How does a small helical protein hold on to a surface where greasy and charged side chains lie side by side? The target here, a 4Fe-4S Mo/W bis-MGD-type domain-containing protein from Bacillota, presents methionine, leucine and alanine on a helical stretch, interspersed with lysine, arginine and aspartate. Nearby strands add hydroxyl groups and more positive charge.

The target sequence is: MKKEIICIVCPIGCRILAEGTKEEITSIEGFTCGRGKEYGTQEFLHPVRILTSTVKVDGEDRLVPVRSDRPIPKELLMDCMAEIRKTVVKAPVNTYDVIIPDVCGCGANIVATGCV

The starting binder, a 74-residue minibinder, is: SFEEKKEKFLRAIDEAGFLSKSEKEEHKKRVRRATSEDELENFYDHFMDRYMPYLNQGPQEVFNFMMDLKDILN

This is the structural model for those sequences.
Amino acid sequence: MKKEIICIVCPIGCRILAEGTKEEITSIEGFTCGRGKEYGTQEFLHPVRILTSTVKVDGEDRLVPVRSDRPIPKELLMDCMAEIRKTVVKAPVNTYDVIIPDVCGCGANIVATGCV
Amino acid sequence: SFEEKKEKFLRAIDEAGFLSKSEKEEHKKRVRRATSEDELENFYDHFMDRYMPYLNQGPQEVFNFMMDLKDILN
């Protein structure tokens, strides 16, 4: 497996070339500092993303914006989105209300980022 | 098998109504070059990152397409 990863640790934006398996990196190049190496290693082995989406309001033609309150493992994003798409909330909803606690058992909560 | 998964990827791309004809050919070309399941997973991961905004706020058909690819890889 080979991946090109753009480092976001600093404005330089090093182009990291990583190679390996799901369990280990066999080659990593292009970083210029230890933080860049760490970033590339994590992005290759354990990629995570902040999830943003919307949920329906019961009985209304409105949506509430939501996000994860911490990064979610990339392999769980689709399962988490499936849970969000099934979720309907009742007004009122306040910003930062927990909509789905511990989504898909990953330790992240889905929280409101707007109000209704 | 890998060849069955690859054929299912190609068919899913062909049937994706949200993709233009040129987008379908671009994606199918990349899938046809794949020689392992790891390369199919790389295609899936790349597609997810490229279409993330549409997954979050976009049409159900984009979400359904990604779920189909995920199921094929399993």

All structures and binding outcomes here are predictions, with no experiments behind them. Each design mutates the baseline, meaning the best binder so far, and is compared with it.

The first design is Gly58Tyr, at a binder loop glycine that only grazes the target's Arg85. The change is predicted to leave affinity about the same. The tyrosine finds no steady partner, and binder Leu55 loses its backbone hydrogen bond to that arginine at no evident cost. The starting binder remains the baseline.

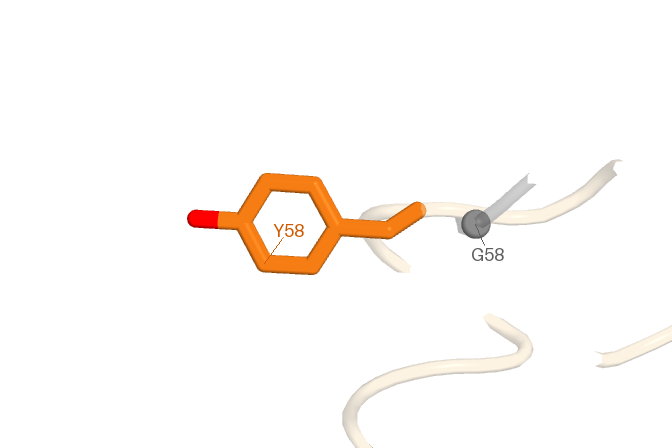
Gly58Tyr, with no target residue near enough to draw; close-ups show the old side chain in gray, the new in orange and any target residues in blue. Dashes in these pictures mark polar contacts in a single prediction; the description keeps to bonds found in a majority of the models.

Glu7Arg reverses a charge on the binder's first helix, where the glutamate has no lasting contact with the target. Carrying it, the binder is essentially unchanged in predicted binding. Arginine makes no lasting contact either, so this position probably lies too far away to matter.

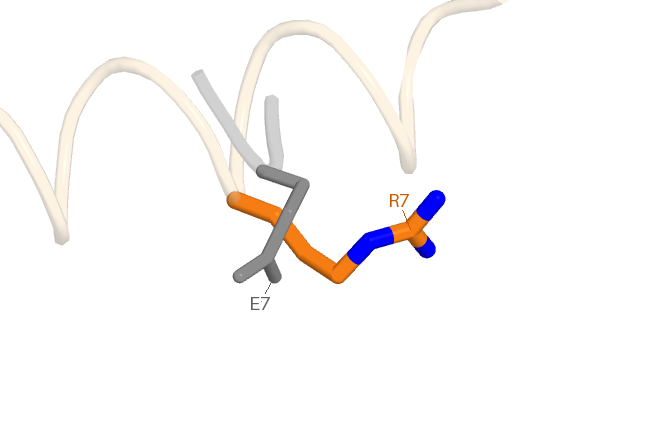
Glu7Arg, with no target residue close enough to show.

Asn42Ile replaces a polar residue on the third helix that brushes the target's Met1, Lys2 and Lys3. Compared with the baseline, it produces roughly equivalent modelled binding. Isoleucine rests against target Lys3, but an added contact need not be a net gain, and asparagine stays.

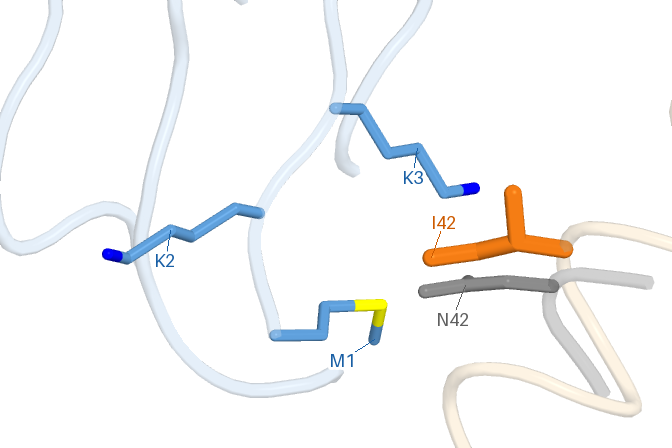
Asn42Ile beside target Met1, Lys2 and Lys3.

Met48Leu changes a third-helix residue that lies against the target's Lys74, Leu77 and Met78. On this prediction, it would make binding stronger. Leucine keeps the contacts with Lys74 and Met78 and adds none, so contacts alone do not explain the gain. Having fewer rotatable bonds than methionine, it may give up less freedom on binding. Met48Leu joins the baseline.

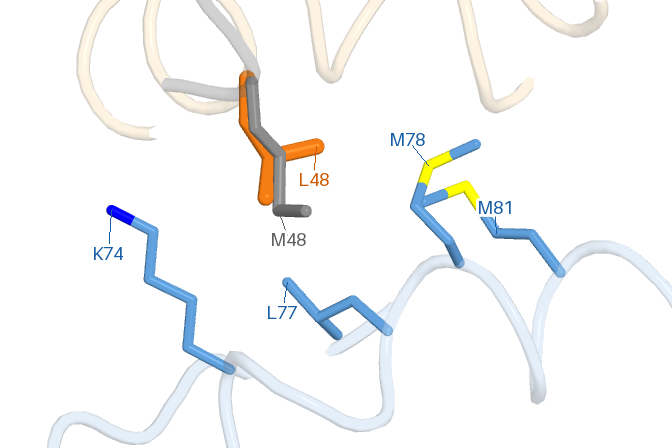
Met48Leu among target Lys74, Leu77, Met78 and Met81.

Phe63Leu alters the fourth helix, where the phenylalanine nestles among the target's Met78, Met81, Ala82 and Arg85. Against the baseline, the variant is expected to bind more weakly. Leucine no longer reaches Ala82, and a new backbone hydrogen bond from binder Gly58 to target Arg85 does not compensate. The broad ring probably covers this patch better, and it is retained.

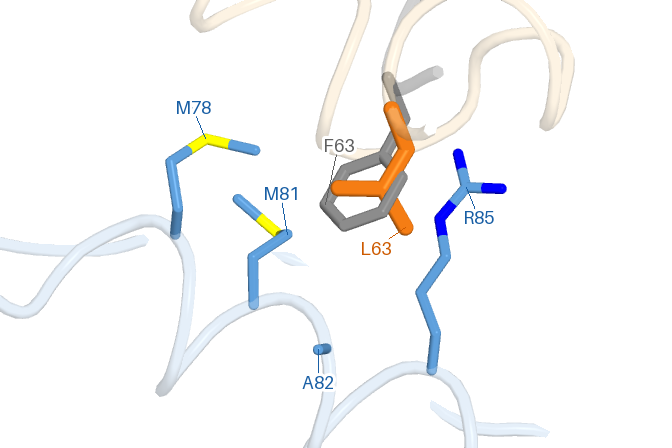
Phe63Leu facing target Met78, Met81, Ala82 and Arg85.

Asn56Gly+Phe63Ile replaces the same ring along with an asparagine that sits against, and hydrogen-bonds to, the target's Thr52 and Ser53. The pair decreases predicted affinity. Glycine keeps only a backbone hydrogen bond to Ser53, while isoleucine misses target Met81 and Ala82. Binder Lys70 also leaves target Met78, although binder Asp45 and Gly58 gain contacts. Either smaller side chain could be responsible, and neither is kept.

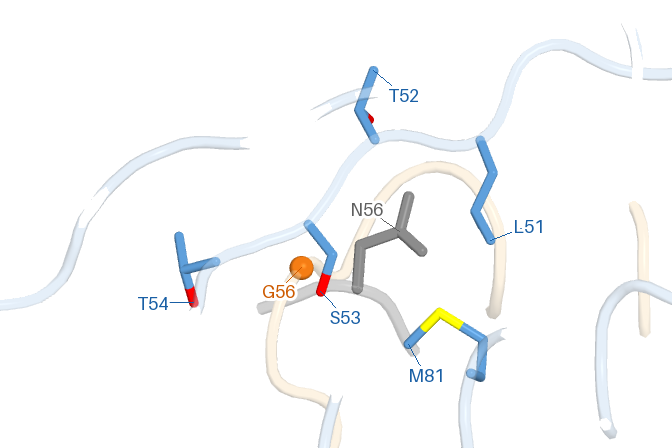
Asn56Gly near target Leu51, Thr52, Ser53, Thr54 and Met81.

Leu48Val+Met52Ser shortens the leucine that touches target Lys74 and Met78, and a methionine that now leans on target Arg49. With both mutations, the binder is impaired in modelled binding. Valine reaches only Lys74, and serine holds nothing steadily. Lost hydrophobic contact is a likely cause, and both newcomers are poorer helix formers, but their effects cannot be separated. The baseline stands.

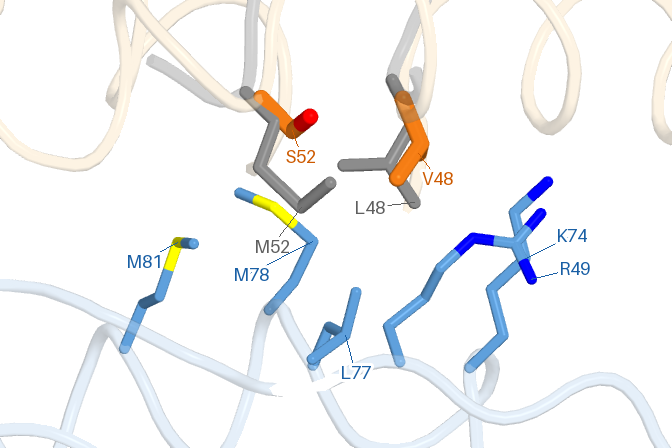
Leu48Val+Met52Ser with target Arg49, Lys74, Leu77, Met78 and Met81.

Met52Lys+Met67Phe changes that methionine by target Arg49 and another, on the fourth helix, that touches target Met78. Together they produce computed binding about equal to the baseline's. Lysine only skims target Thr52, while phenylalanine meets target Met78 and Asp79. Polar contacts also shuffle: binder Asp45 moves its salt bridge from target Lys3 to Lys74, and binder Glu41 takes up Lys3. Gains and losses may cancel, and the pair is set aside.

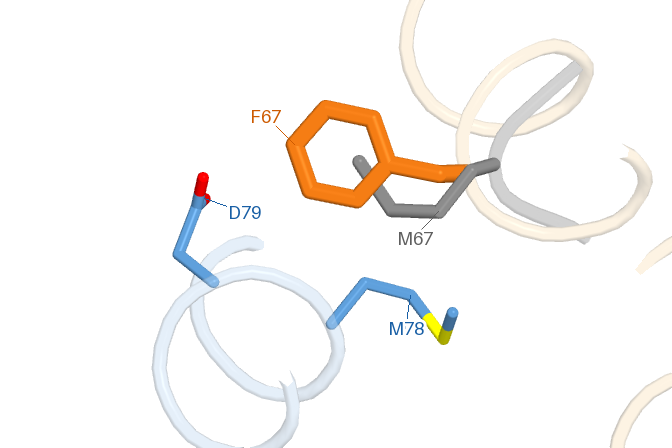
Met67Phe next to target Met78 and Asp79.

Pro59Ser falls in the loop before the binder's fourth helix, where proline makes only glancing contact with target Arg85. On this prediction, it would make binding much stronger. The contacts do not explain why: serine is just as marginal, and hydrogen bonds involving backbone atoms disappear between binder Leu55 and target Arg85, and between binder Asn56 and target Thr52 and Ser53. Perhaps removing proline's rigid ring lets the helices settle more comfortably. Pro59Ser is carried forward with Met48Leu.

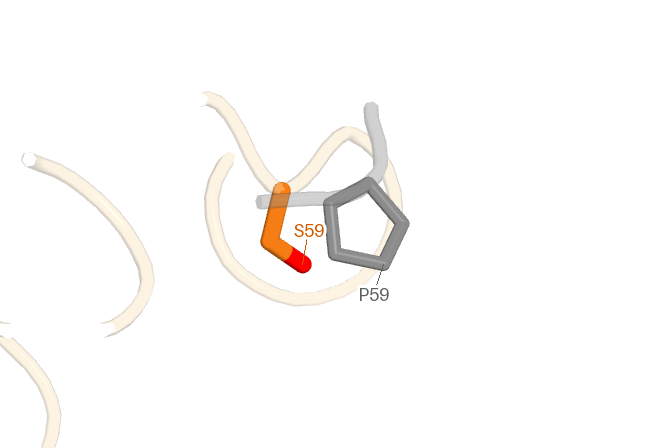
Pro59Ser, with no target residue within drawing distance.

Ser59Phe puts a large ring in place of that new serine, which scarcely meets target Arg85. Variant and baseline are predicted to bind about the same. Phenylalanine makes no stable contact. That such different residues serve equally suggests the earlier gain comes from losing proline, rather than from anything particular to serine. Serine stays.

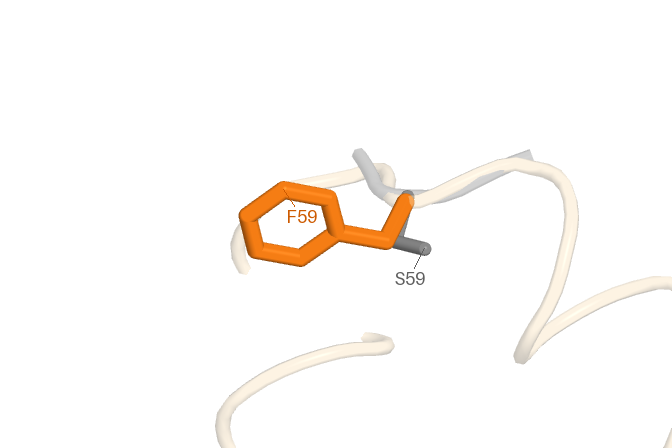
Ser59Phe, with no target residue near enough to appear.

Asp45Lys reverses a third-helix charge. The aspartate forms a salt bridge with target Lys3 and lies against target Lys74, with which it shares a backbone hydrogen bond. The change decreases the binder's expected affinity. The Lys74 contacts survive, but the salt bridge goes, as do the links from binder Asp38 and Asn42 to target Met1 and Lys2, respectively. A positive charge is probably repelled by the target's lysines, and aspartate is retained.

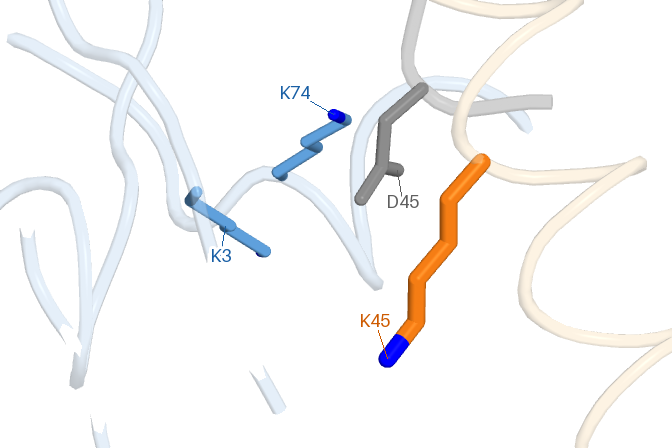
Asp45Lys with target Lys3 and Lys74.

Tyr44His changes the neighboring binder residue, which only brushes target Met78. Carrying it, the binder is impaired in predicted binding. Histidine brushes Met78 too, but binder Leu55 loses its contact with that methionine, and binder Asp38 parts from target Met1. The tyrosine, which is kept, may help position other residues while hardly touching the target itself.

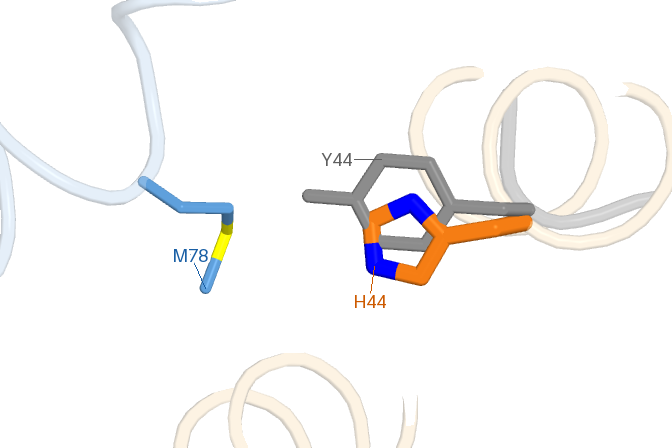
Tyr44His near target Met78.

Met67Phe now appears alone, replacing a methionine that rests on target Met78. Compared with the baseline, it produces much the same modelled binding. The ring simply takes over that contact, suggesting that either large hydrophobic side chain will do here. The baseline keeps methionine.

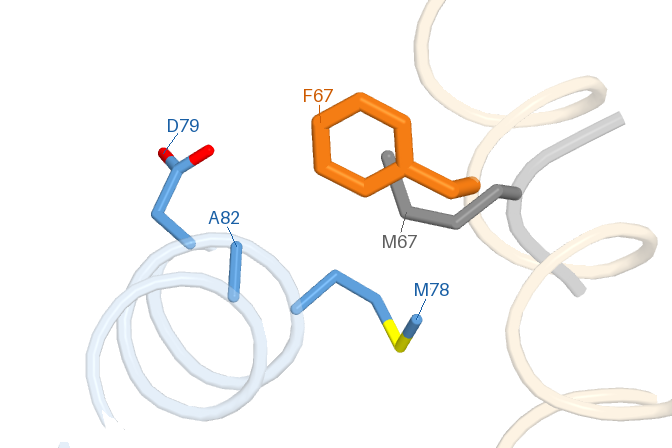
Met67Phe beside target Met78, Asp79 and Ala82.

Glu41Leu removes a third-helix charge that, in this baseline, is only loosely in touch with target Lys22. On this prediction, it would make binding no appreciably different. Leucine has no steady partner and is not adopted. The glutamate probably contributes little, as is common for charge pairs exposed to water.

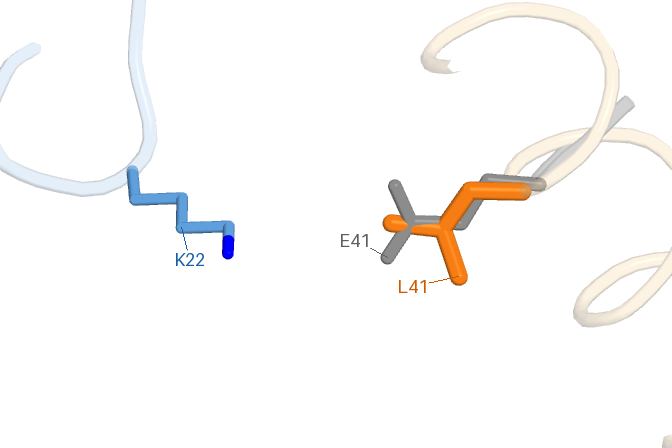
Glu41Leu near target Lys22.

Phe63Met puts a flexible chain in place of the ring that spans target Met78, Met81, Ala82 and Arg85. Set against the baseline, the variant is computed to bind more weakly. It loses the Met78 contact, although binder Met52 picks up target Arg49. As with leucine, hydrophobicity alone seems insufficient without the ring's shape, and phenylalanine remains.

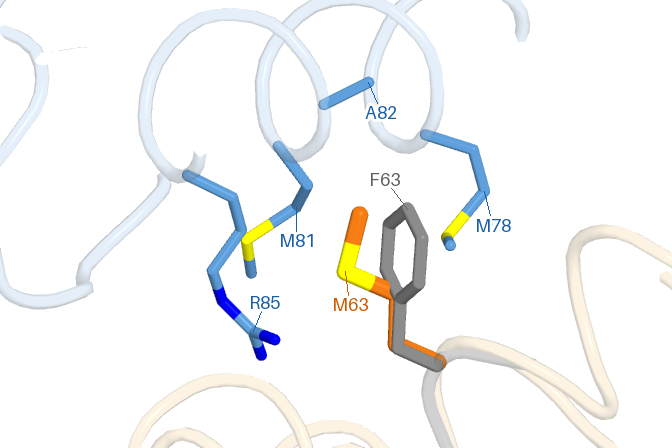
Phe63Met facing target Met78, Met81, Ala82 and Arg85.

Tyr44Arg+Phe63Tyr replaces the tyrosine at the fringe of target Met78 and adds a hydroxyl to the ring covering the same hydrophobic patch. The pair sharply decreases predicted affinity. Arginine makes no steady contact, and the new tyrosine loses target Ala82. Binder Leu55 again leaves target Met78, and binder Asn42 loses its hydrogen bond to the backbone of target Lys2. The hydroxyl may fit poorly, and arginine may disturb its neighbors, but neither mutation is tested alone. Both are dropped.

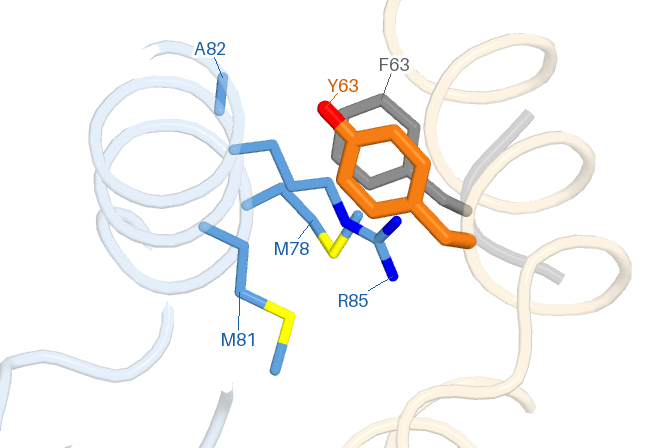
Phe63Tyr with target Met78, Met81, Ala82 and Arg85.

Gln60Leu changes a fourth-helix glutamine that hydrogen-bonds to target Arg85. With it, the binder is about unchanged in expected binding. Leucine only grazes the arginine, while binder Asn42 gains contact with target Lys3. The hydrogen bond appears dispensable, perhaps because water can replace it. The baseline is unaltered.

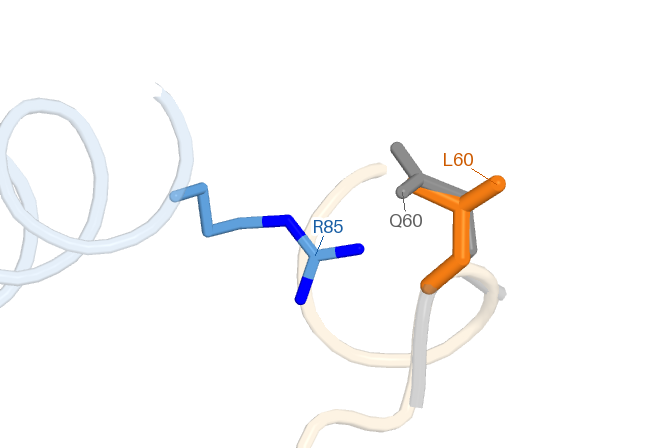
Gln60Leu beside target Arg85.

Asp38Glu+Asn56Ser alters opposite ends of the third helix. The aspartate lies against target Met1, and the asparagine touches and hydrogen-bonds to target Thr52. Compared with the baseline, the pair produces tighter predicted binding. Glutamate keeps the Met1 contact and adds a hydrogen bond to its backbone, while serine hydrogen-bonds to both the side chain and the backbone of Thr52. A longer reach at one end and a compact hydroxyl at the other may suit these backbone groups, though neither mutation can take sole credit. Both are kept.

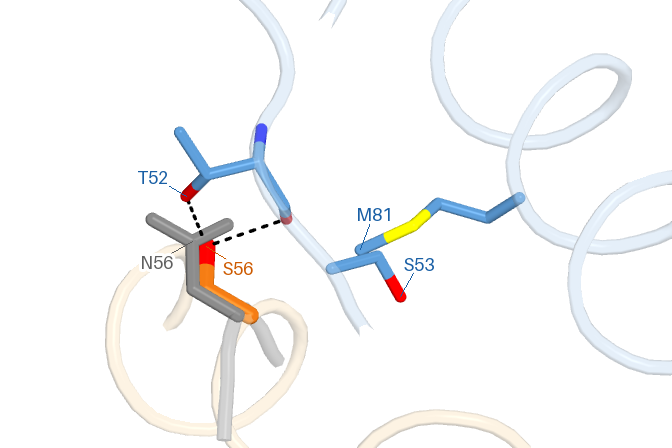
Asn56Ser near target Thr52, Ser53 and Met81.

The best design overall is therefore Asp38Glu+Met48Leu+Asn56Ser+Pro59Ser. It is predicted to bind far better than the starting binder, and its interface is modelled with confidence.

Its sequence is: SFEEKKEKFLRAIDEAGFLSKSEKEEHKKRVRRATSEEELENFYDHFLDRYMPYLSQGSQEVFNFMMDLKDILN

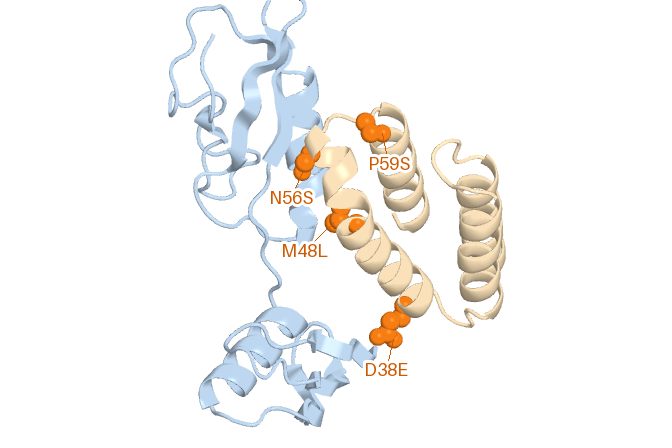
The whole final complex, with the target in pale blue, the binder in pale orange and side chains that differ from the start as orange spheres.

The predictions favor a binder that covers the target's Met78 and its neighbors with well-fitted hydrophobic side chains. Binder Leu48, Leu55, Phe63, Met66 and Met67 supply that cover. Position 63 prefers phenylalanine to leucine or methionine, position 48 prefers leucine to methionine, and position 67 accepts either methionine or phenylalanine. The binder also does better with tyrosine than histidine at 44, and with serine or phenylalanine than proline at 59, although these positions hardly meet the target.

Around this core, the predictions favor an acid at binder position 45, facing target Lys3, and the combination of binder Glu38 and Ser56, which hydrogen-bond to the target's backbone. Binder Asp49 pairs with target Arg49 and Lys74, and binder Lys70 with target Asp79, though neither is tested by mutation. The polar contacts of binder Glu41 and Gln60 appear optional. What the predictions discourage in the binder is a positive charge at 45, proline at 59, small side chains at 48 and 52 together, and replacing Tyr44 or Phe63, especially with arginine and tyrosine at once.